# Substitutions in a minibinder against a HicA family toxin

A serine sits just after a proline in an aspartate-rich loop of the target, offering both its side chain and its backbone for hydrogen bonds. Beside this loop lie strands bearing aromatic, aliphatic and basic side chains. The target is a type II toxin-antitoxin system HicA family toxin from the Parcubacteria group, and the binder is a helical protein of 94 residues.

Target sequence: MPEEDKIQRKELWRSLNNVRQGDWEKAGKRLGLDVFRYYGKGDHYVIRDPAYPDPSDYRGLITTVDKALNKISNQKIFKQILNCGIPEDNIWRALKMLK

Starting binder: SDDFIELYKSFRESIKKAKSKKEKIEVLKDILKKLKALLASESDSKLSKEEKKEISDDIDDATDDLNNLEKKGFTVREIIAIVTLIIIFIIRNA

The two are predicted to dock like this:
Amino acid sequence: MPEEDKIQRKELWRSLNNVRQGDWEKAGKRLGLDVFRYYGKGDHYVIRDPAYPDPSDYRGLITTVDKALNKISNQKIFKQILNCGIPEDNIWRALKMLK
Amino acid sequence: SDDFIELYKSFRESIKKAKSKKEKIEVLKDILKKLKALLASESDSKLSKEEKKEISDDIDDATDDLNNLEKKGFTVREIIAIVTLIIIFIIRNA
Repeated sequence: MPEEDKIQRKELWRSLNNVRQGDWEKAGKRLGLDVFRYYGKGDHYVIRDPAYPDPSDYRGLITTVDKALNKISNQKIFKQILNCGIPEDNIWRALKMLK
Repeated sequence: SDDFIELYKSFRESIKKAKSKKEKIEVLKDILKKLKALLASESDSKLSKEEKKEISDDIDDATDDLNNLEKKGFTVREIIAIVTLIIIFIIRNA
């Protein structure tokens, strides 16, 4: 990876404070992940791995995306998606933060 | 606890056996009722009163969503995922 791209990725990482719940919903769908709404008390989404199509299978649970997000929570969501084996830059593109 | 783990296993088997949307809805109603009852009977202090109240509220919300699927725009699949999240949260934190 070129040095300029490494600098850009660090800057994108530090700018994750701007990502909202709806951005993660769209990103999850663009990545081909299973995105489930949950409106109850917490108003959040559940993101699941499609390799586990049974929604009752705990192994498919990737993360939850709350309505109130900050940089730390967004970085955690990003890492949980990355840990599914999705290439980092695919996640950035799905968030519309990279071309 | 072991009781919540066994309830999860039973739920998974029941939802797999359910062939129709109607049957899946009945399985979901049953698990939500059992989950709330088991949570209320839990005497272990690992979950605070506040945490039990929040989980109980989440169960009630899921029950309401299940009873109002069309009005709220939920699919049965989404409710299965939500119920699974609630059970697993309890198992990991009880």

All complex structures and binding effects here are computed, not measured.

At the start, binder helix 1 meets target S56, D57 and Y58, while helix 4 lies across target P55 and the neighboring strands. Helix 3 reaches target G40 and K41. Each design is made from the running best, initially the starting binder.

## Design 1: K72V/R77V/I80T/I88L

Binder R77 hydrogen-bonds to the target P53 backbone and rests against F36 and P55. Binder I80 covers target P55 and S56, I88 meets target Y58, and K72 has no steady partner. In silico, affinity declines sharply relative to the running best.

No reliable complex emerges. Shortening two side chains over target P55 may undermine helix 4, though the four substitutions cannot be separated.

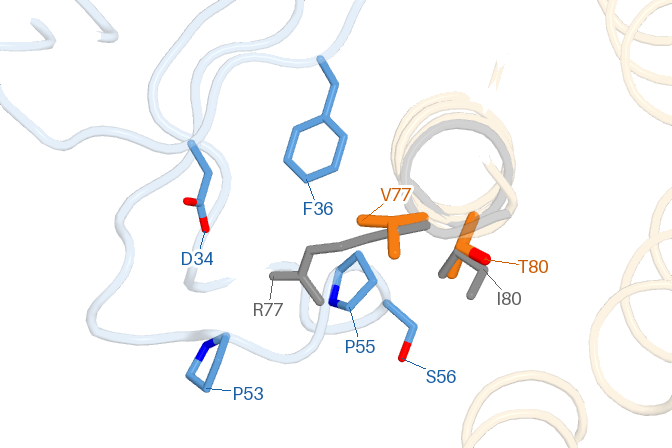
R77V and I80T overlaid on the earlier pose near target F36, P53, P55 and S56, with old side chains gray, new ones orange and target residues blue. Throughout, dashed lines are the polar contacts of just the one model drawn; the description keeps to bonds found in a majority of the models.

## Design 2: D58E/R77S/E78F/I82M

On binder helix 4, R77 holds the target P53 backbone, E78 forms a salt bridge with target R37, and I82 leans on target Y38. Binder D58, in helix 3, grazes target Y38 and K41. The takeaway is that predicted binding deteriorates severely.

The binder has no convincing placement. Serine probably cannot reach as far as arginine, and phenylalanine cannot replace a salt bridge.

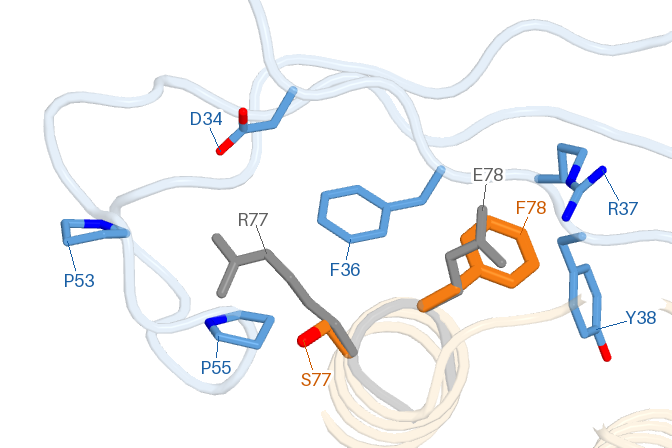
E78F and R77S overlaid on the earlier pose, with target F36, R37, Y38, P53 and P55.

## Design 3: D3K/S14K/E51I/D60N

These binder residues, in helices 1 and 3, make no steady contact with the target. In the model, the variant looks like neither a better nor a worse binder than the running best.

The replacements also stay off the interface, which likely explains why the charge changes are tolerated. They are not kept.

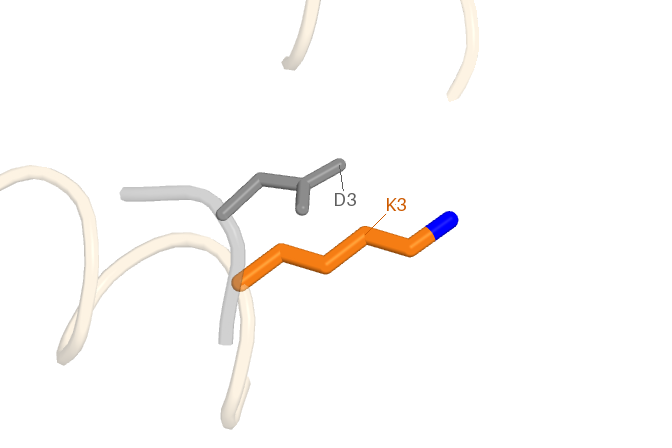
D3K, with no target residue close enough to draw.

## Design 4: K72L/R77K/I80K/R92Y

Binder R77 and I80 both lie against target P55, R92 brushes target Y58, and K72 has no regular contact. Computed affinity falls far below the running best.

The docking becomes uncertain. Lysine retains the charge at 77 but lacks arginine's hydrogen-bonding geometry, and at 80 it would put a charge into a packed site. Either could contribute.

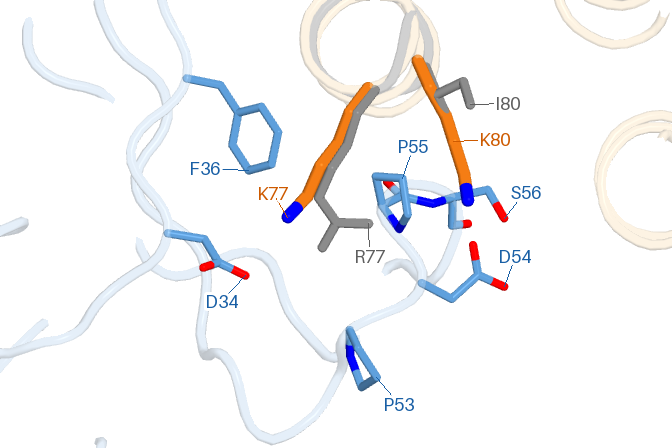
R77K and I80K overlaid on the earlier pose beside target F36, P53, D54, P55 and S56.

## Design 5: A81M

Binder A81, in helix 4, only just reaches target F36 and P55. Here, predicted binding improves, and A81M is carried forward.

The methionine packs against target F36, V46 and R48, and binder L85 gains contact with V46. Filling the space left by alanine seems to outweigh the losses: hydrogen bonds from binder G73 and T84, and R77's packing against target F36.

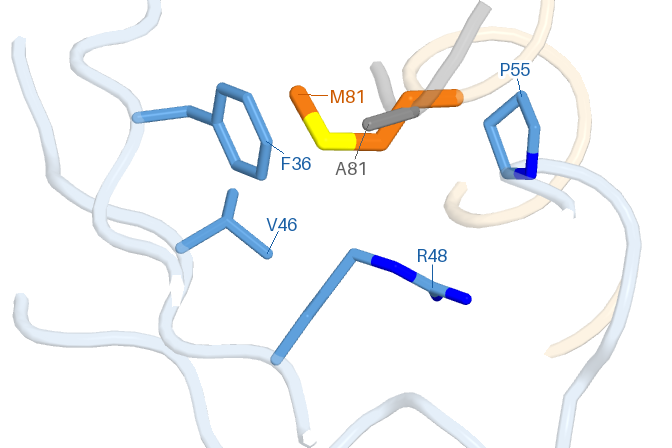
A81M among target F36, V46, R48 and P55.

## Design 6: I15V/D65V/M81F/R92E

Binder M81 occupies the patch formed by target F36, V46 and R48. Binder I15, D65 and R92 lightly touch target S56, the Y38/G40 loop and L61, respectively. The modelled variant looks like a much worse binder than the running best.

No dependable pose results. A rigid ring may not fit where flexible methionine does, but the other substitutions could share the blame.

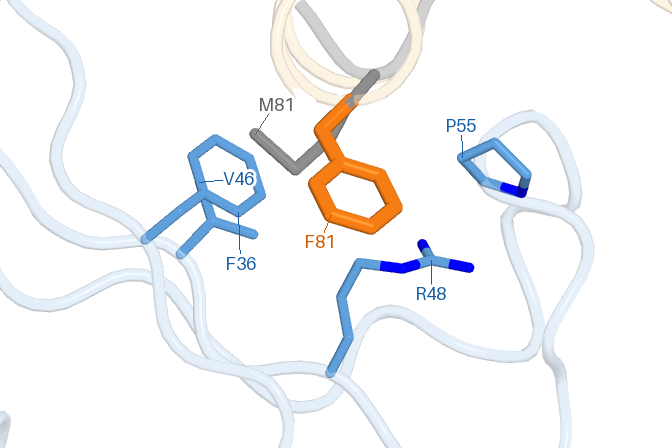
M81F with target F36, V46, R48 and P55.

## Design 7: I15Y/L85F

Binder I15, in helix 1, skims target S56, while L85, in helix 4, sits against target V46 and L61. In silico, affinity declines relative to the running best.

Binder Y15 now packs against target P55 and S56, F85 trades target V46 for T64, and T84 regains its hydrogen bond. These contacts do not readily explain the decline.

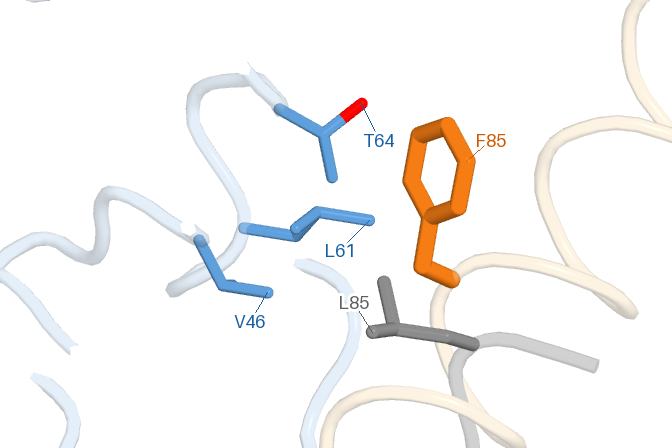
L85F beside target V46, L61 and T64.

## Design 8: F11Y/D58H/M81V/F89K

Binder F11 and D58 have glancing contacts with target S56 and K41, respectively. Binder M81 covers target F36, V46 and R48, and F89 has no steady partner. The takeaway is that predicted binding improves, so all four substitutions enter the running best.

Binder V81 keeps methionine's partners and adds target P55, while Y11 settles against target S56. Binder H58 and K89 make no steady contact, and L85 loses target V46. Closer packing around the serine loop is a plausible cause, though no substitution is isolated.

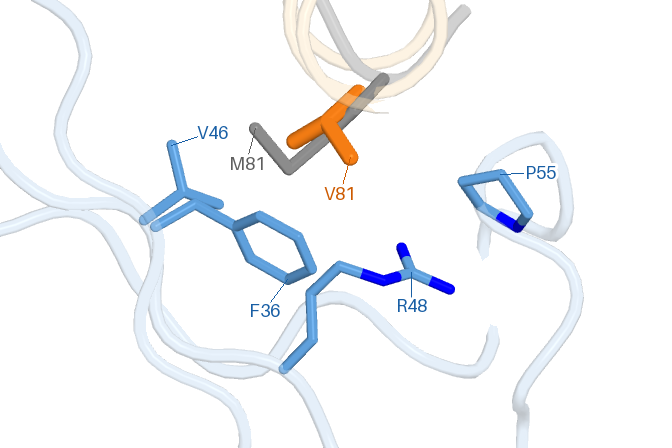
M81V among target F36, V46, R48 and P55.

## Design 9: I82E/R92K

In binder helix 4, I82 lies against target Y38 and R92 grazes target L61. The variant is predicted to be a far worse binder than the running best.

The complex cannot be placed with confidence. Putting a carboxylate where a hydrophobic side chain meets an aromatic ring seems likelier to hurt than the conservative change at 92.

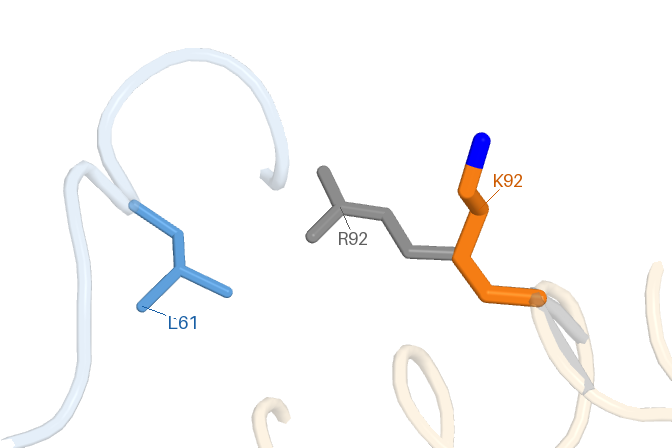
R92K overlaid on the earlier pose near target L61.

## Design 10: S56E

The binder's own S56, in helix 3, has no steady target contact. Computed affinity is on par with the running best.

The glutamate also finds no partner. A salt bridge appears between binder D57 and target K41 without evident benefit, and S56E is dropped.

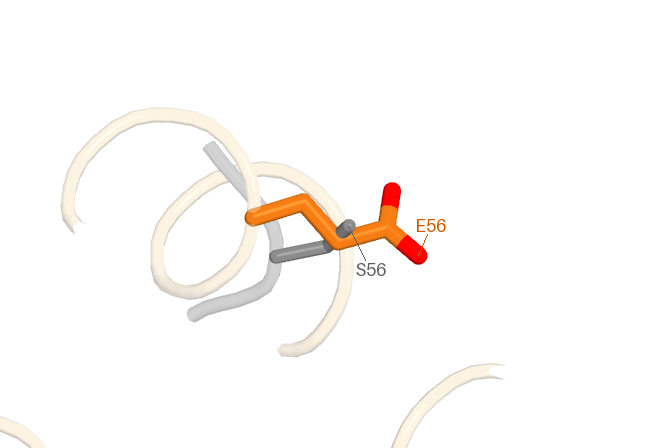
Binder S56E, with no target residue near enough to show.

## Design 11: L85M

Binder L85 rests on target L61 and T64. Here, predicted binding holds steady, and the running best is unchanged.

Methionine keeps target T64 and exchanges L61 for V46. Binder I88 picks up target L61, and T84 hydrogen-bonds to the target P55 backbone. The rearrangement appears to be an even trade.

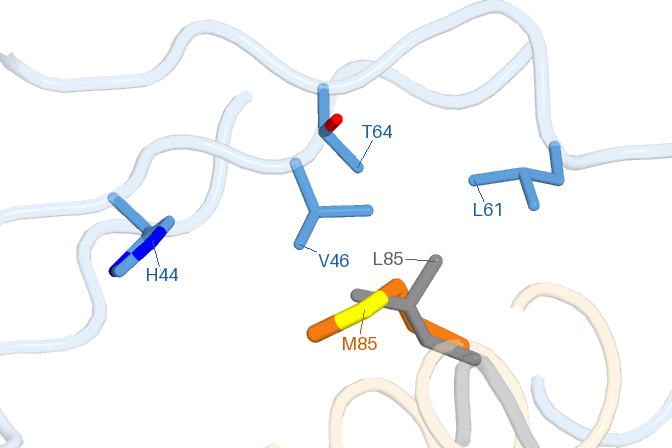
L85M with target H44, V46, L61 and T64.

## Design 12: H58Y/D65Y/F74V/T84L

Binder F74, in the loop before helix 4, packs against target Y39, and T84 against target S56. Binder D65 brushes target Y38, while H58 lacks a steady contact. In the model, this looks like a much worse binder than the running best.

Binder Y65 engages target Y39 and G40, but the new residues at 58 and 74 make only faint contacts. Binder L84 reaches target Y58, which binder I88 loses, and R12 loses its hydrogen bonds to target S56. The larger leucine may crowd the serine loop.

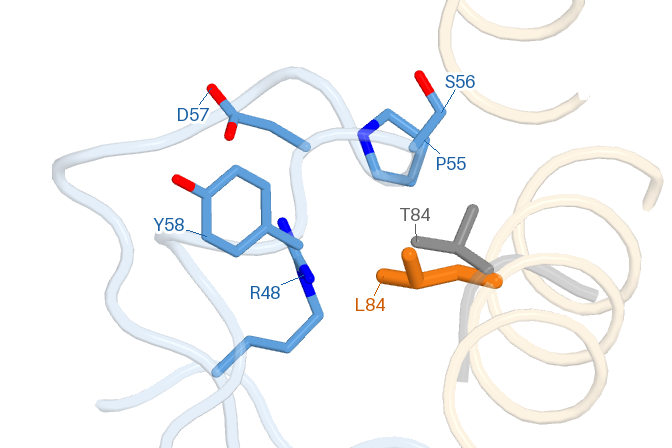
T84L beside target R48, P55, S56, D57 and Y58.

## Design 13: D61H/L85M

Binder D61, in helix 3, lightly touches target Y38 and K41, and L85 sits on target L61 and T64. In silico, affinity improves greatly over the running best. Both substitutions are carried forward.

Binder H61 packs against target Y39, and M85 spans target Y38, V46 and T64. Binder K89 gains a salt bridge to target D66, and the T84 and I88 gains of design 11 recur. Since L85M alone is neutral, D61H appears to make the difference, perhaps in cooperation with the methionine. Its ring may suit the tyrosine-rich loop better than a carboxylate does.

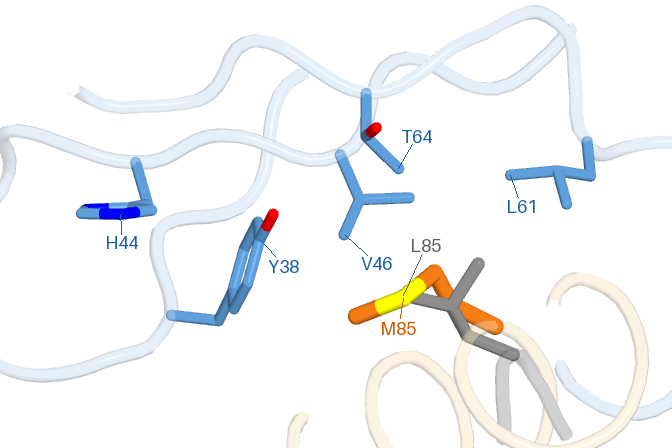
L85M among target Y38, H44, V46, L61 and T64.

## Design 14: Y11K/E54V

Binder Y11 lies against target S56, and E54, in helix 3, sits near the like-charged target D66. The takeaway is that predicted binding deteriorates severely.

No trustworthy pose remains. Any relief of charge repulsion is apparently outweighed, possibly by losing the aromatic ring at the serine.

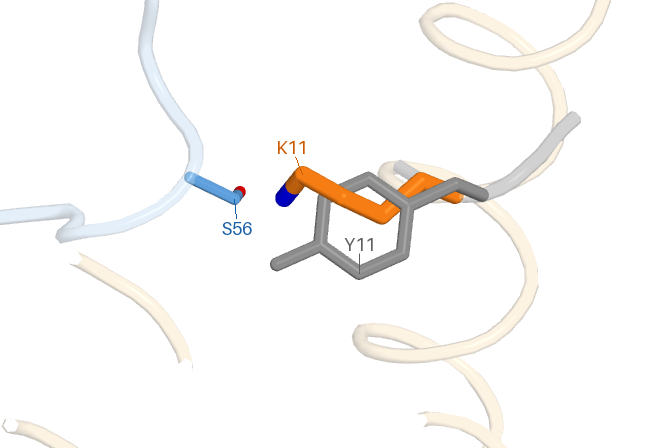
Y11K overlaid on the earlier pose beside target S56.

## Design 15: H61Y/V81I

Binder H61 rests on target Y39, while V81 fits among target F36, V46, R48 and P55. The modelled variant looks like a far worse binder than the running best.

Isoleucine keeps valine's partners, but binder Y61 shifts to target K41. Binder H58 loses target Y39, and the K72 and G73 backbones lose hydrogen bonds to target R37, although binder D65 gains one to Y38. Extra bulk at either substituted position may displace this edge of the interface.

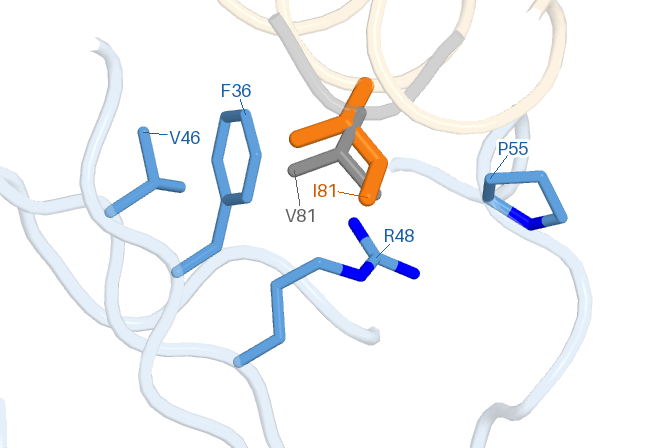
V81I with target F36, V46, R48 and P55.

## Design 16: R77E

Binder R77 donates a hydrogen bond to the target P53 backbone and lies along P55. Computed affinity drops far below the running best.

Glutamate still touches target P55 but cannot donate to a backbone carbonyl, and the binder's hold on target R37 loosens. This lone substitution shows that position 77 matters in the model. The lost bond is a likely reason, perhaps compounded by negative charge near an acidic loop.

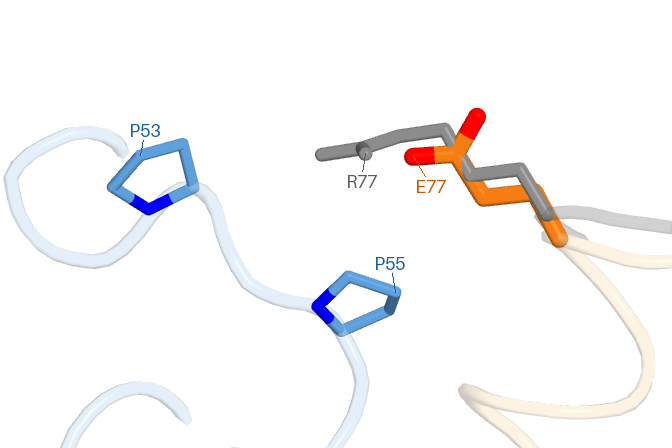
R77E beside target P53 and P55.

## Design 17: Y8H/K89L

Binder Y8, in helix 1, hydrogen-bonds to the backbone of target S56 and Y58 and packs against Y58. Binder K89 touches target T64 and pairs with D66. Here, predicted binding deteriorates sharply.

Histidine keeps the packing but loses the hydrogen bonds, probably because it is too short, and leucine finds no steady partner. Polar anchors vanish from both helices, so neither loss can be singled out.

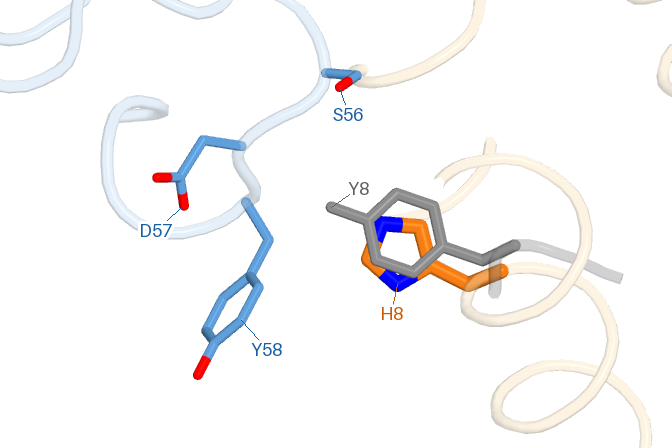
Y8H near target S56, D57 and Y58.

## Design 18: Y11Q/R77L

Binder Y11 covers target S56, and R77 engages target P53 and P55. The variant is expected to bind much more weakly than the running best.

Glutamine only skims the serine. Leucine packs against target F36 and P55 but has no hydrogen bond to P53, suggesting that packing alone may not replace arginine.

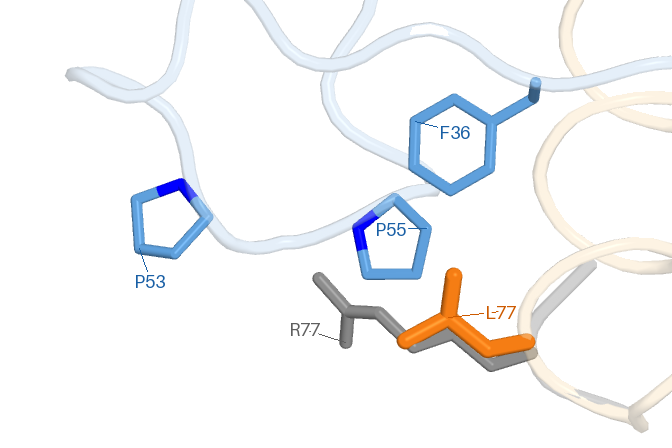
R77L with target F36, P53 and P55.

## Design 19: Y8L/Y11Q/K72L/R92I

Binder Y8 and Y11 together hold target S56 and Y58. The binder K72 backbone bonds to target R37, and R92 grazes target Y58 and L61. In silico, affinity declines steeply relative to the running best.

The binding pose is unresolved. Removing both helix 1 tyrosines is a plausible cause, consistent with designs 14, 17 and 18, though neither is ever changed alone.

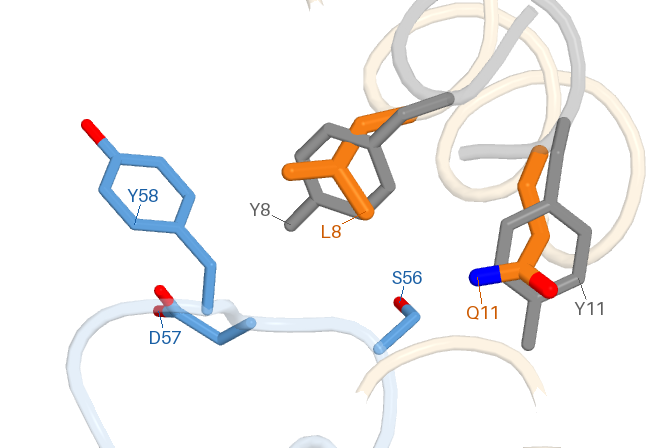
Y8L and Y11Q beside target S56, D57 and Y58.

## The overall best design

Design 13 is the overall best, carrying F11Y/D58H/D61H/A81V/L85M/F89K relative to the start. Its interface is confidently modelled, and its predicted binding is far better than the starting binder's.

Final sequence: SDDFIELYKSYRESIKKAKSKKEKIEVLKDILKKLKALLASESDSKLSKEEKKEISDHIDHATDDLNNLEKKGFTVREIIVIVTMIIIKIIRNA

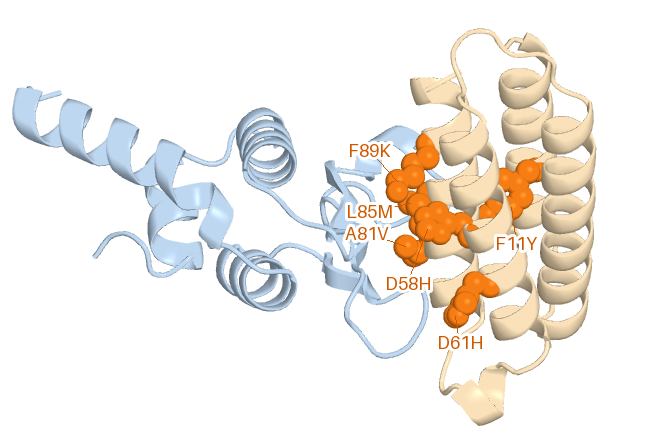
The whole final complex, with the target pale blue, the binder pale orange and side chains that differ from the start as orange spheres.

## What this target wants from a binder

The predictions favor hydrogen-bond donors aimed at the target backbone from P53 to Y58, supplied by binder Y8, R12, R77 and T84. Binder R12 also pairs with target D54 and D57, while Y11 and I80 pack around target S56. Of these positions, only 77 is tested alone.

Along the target strands, they favor moderately sized hydrophobic side chains on helix 4: valine or methionine at 81, isoleucine at 82 and methionine or leucine at 85, with I88 covering target Y58 and L61. At the edge, they favor histidine at binder position 61 against target Y39, at least alongside M85. In that setting, binder H58 also meets Y39, and K89 pairs with target D66.

The clearest thing to avoid is glutamate in place of binder R77. Predicted binding also suffers in combinations that remove the helix 1 tyrosines, put charge at 80 or 82, place phenylalanine at 81 or 85, or enlarge H61 or T84. The designs that change only residues away from the interface make little predicted difference.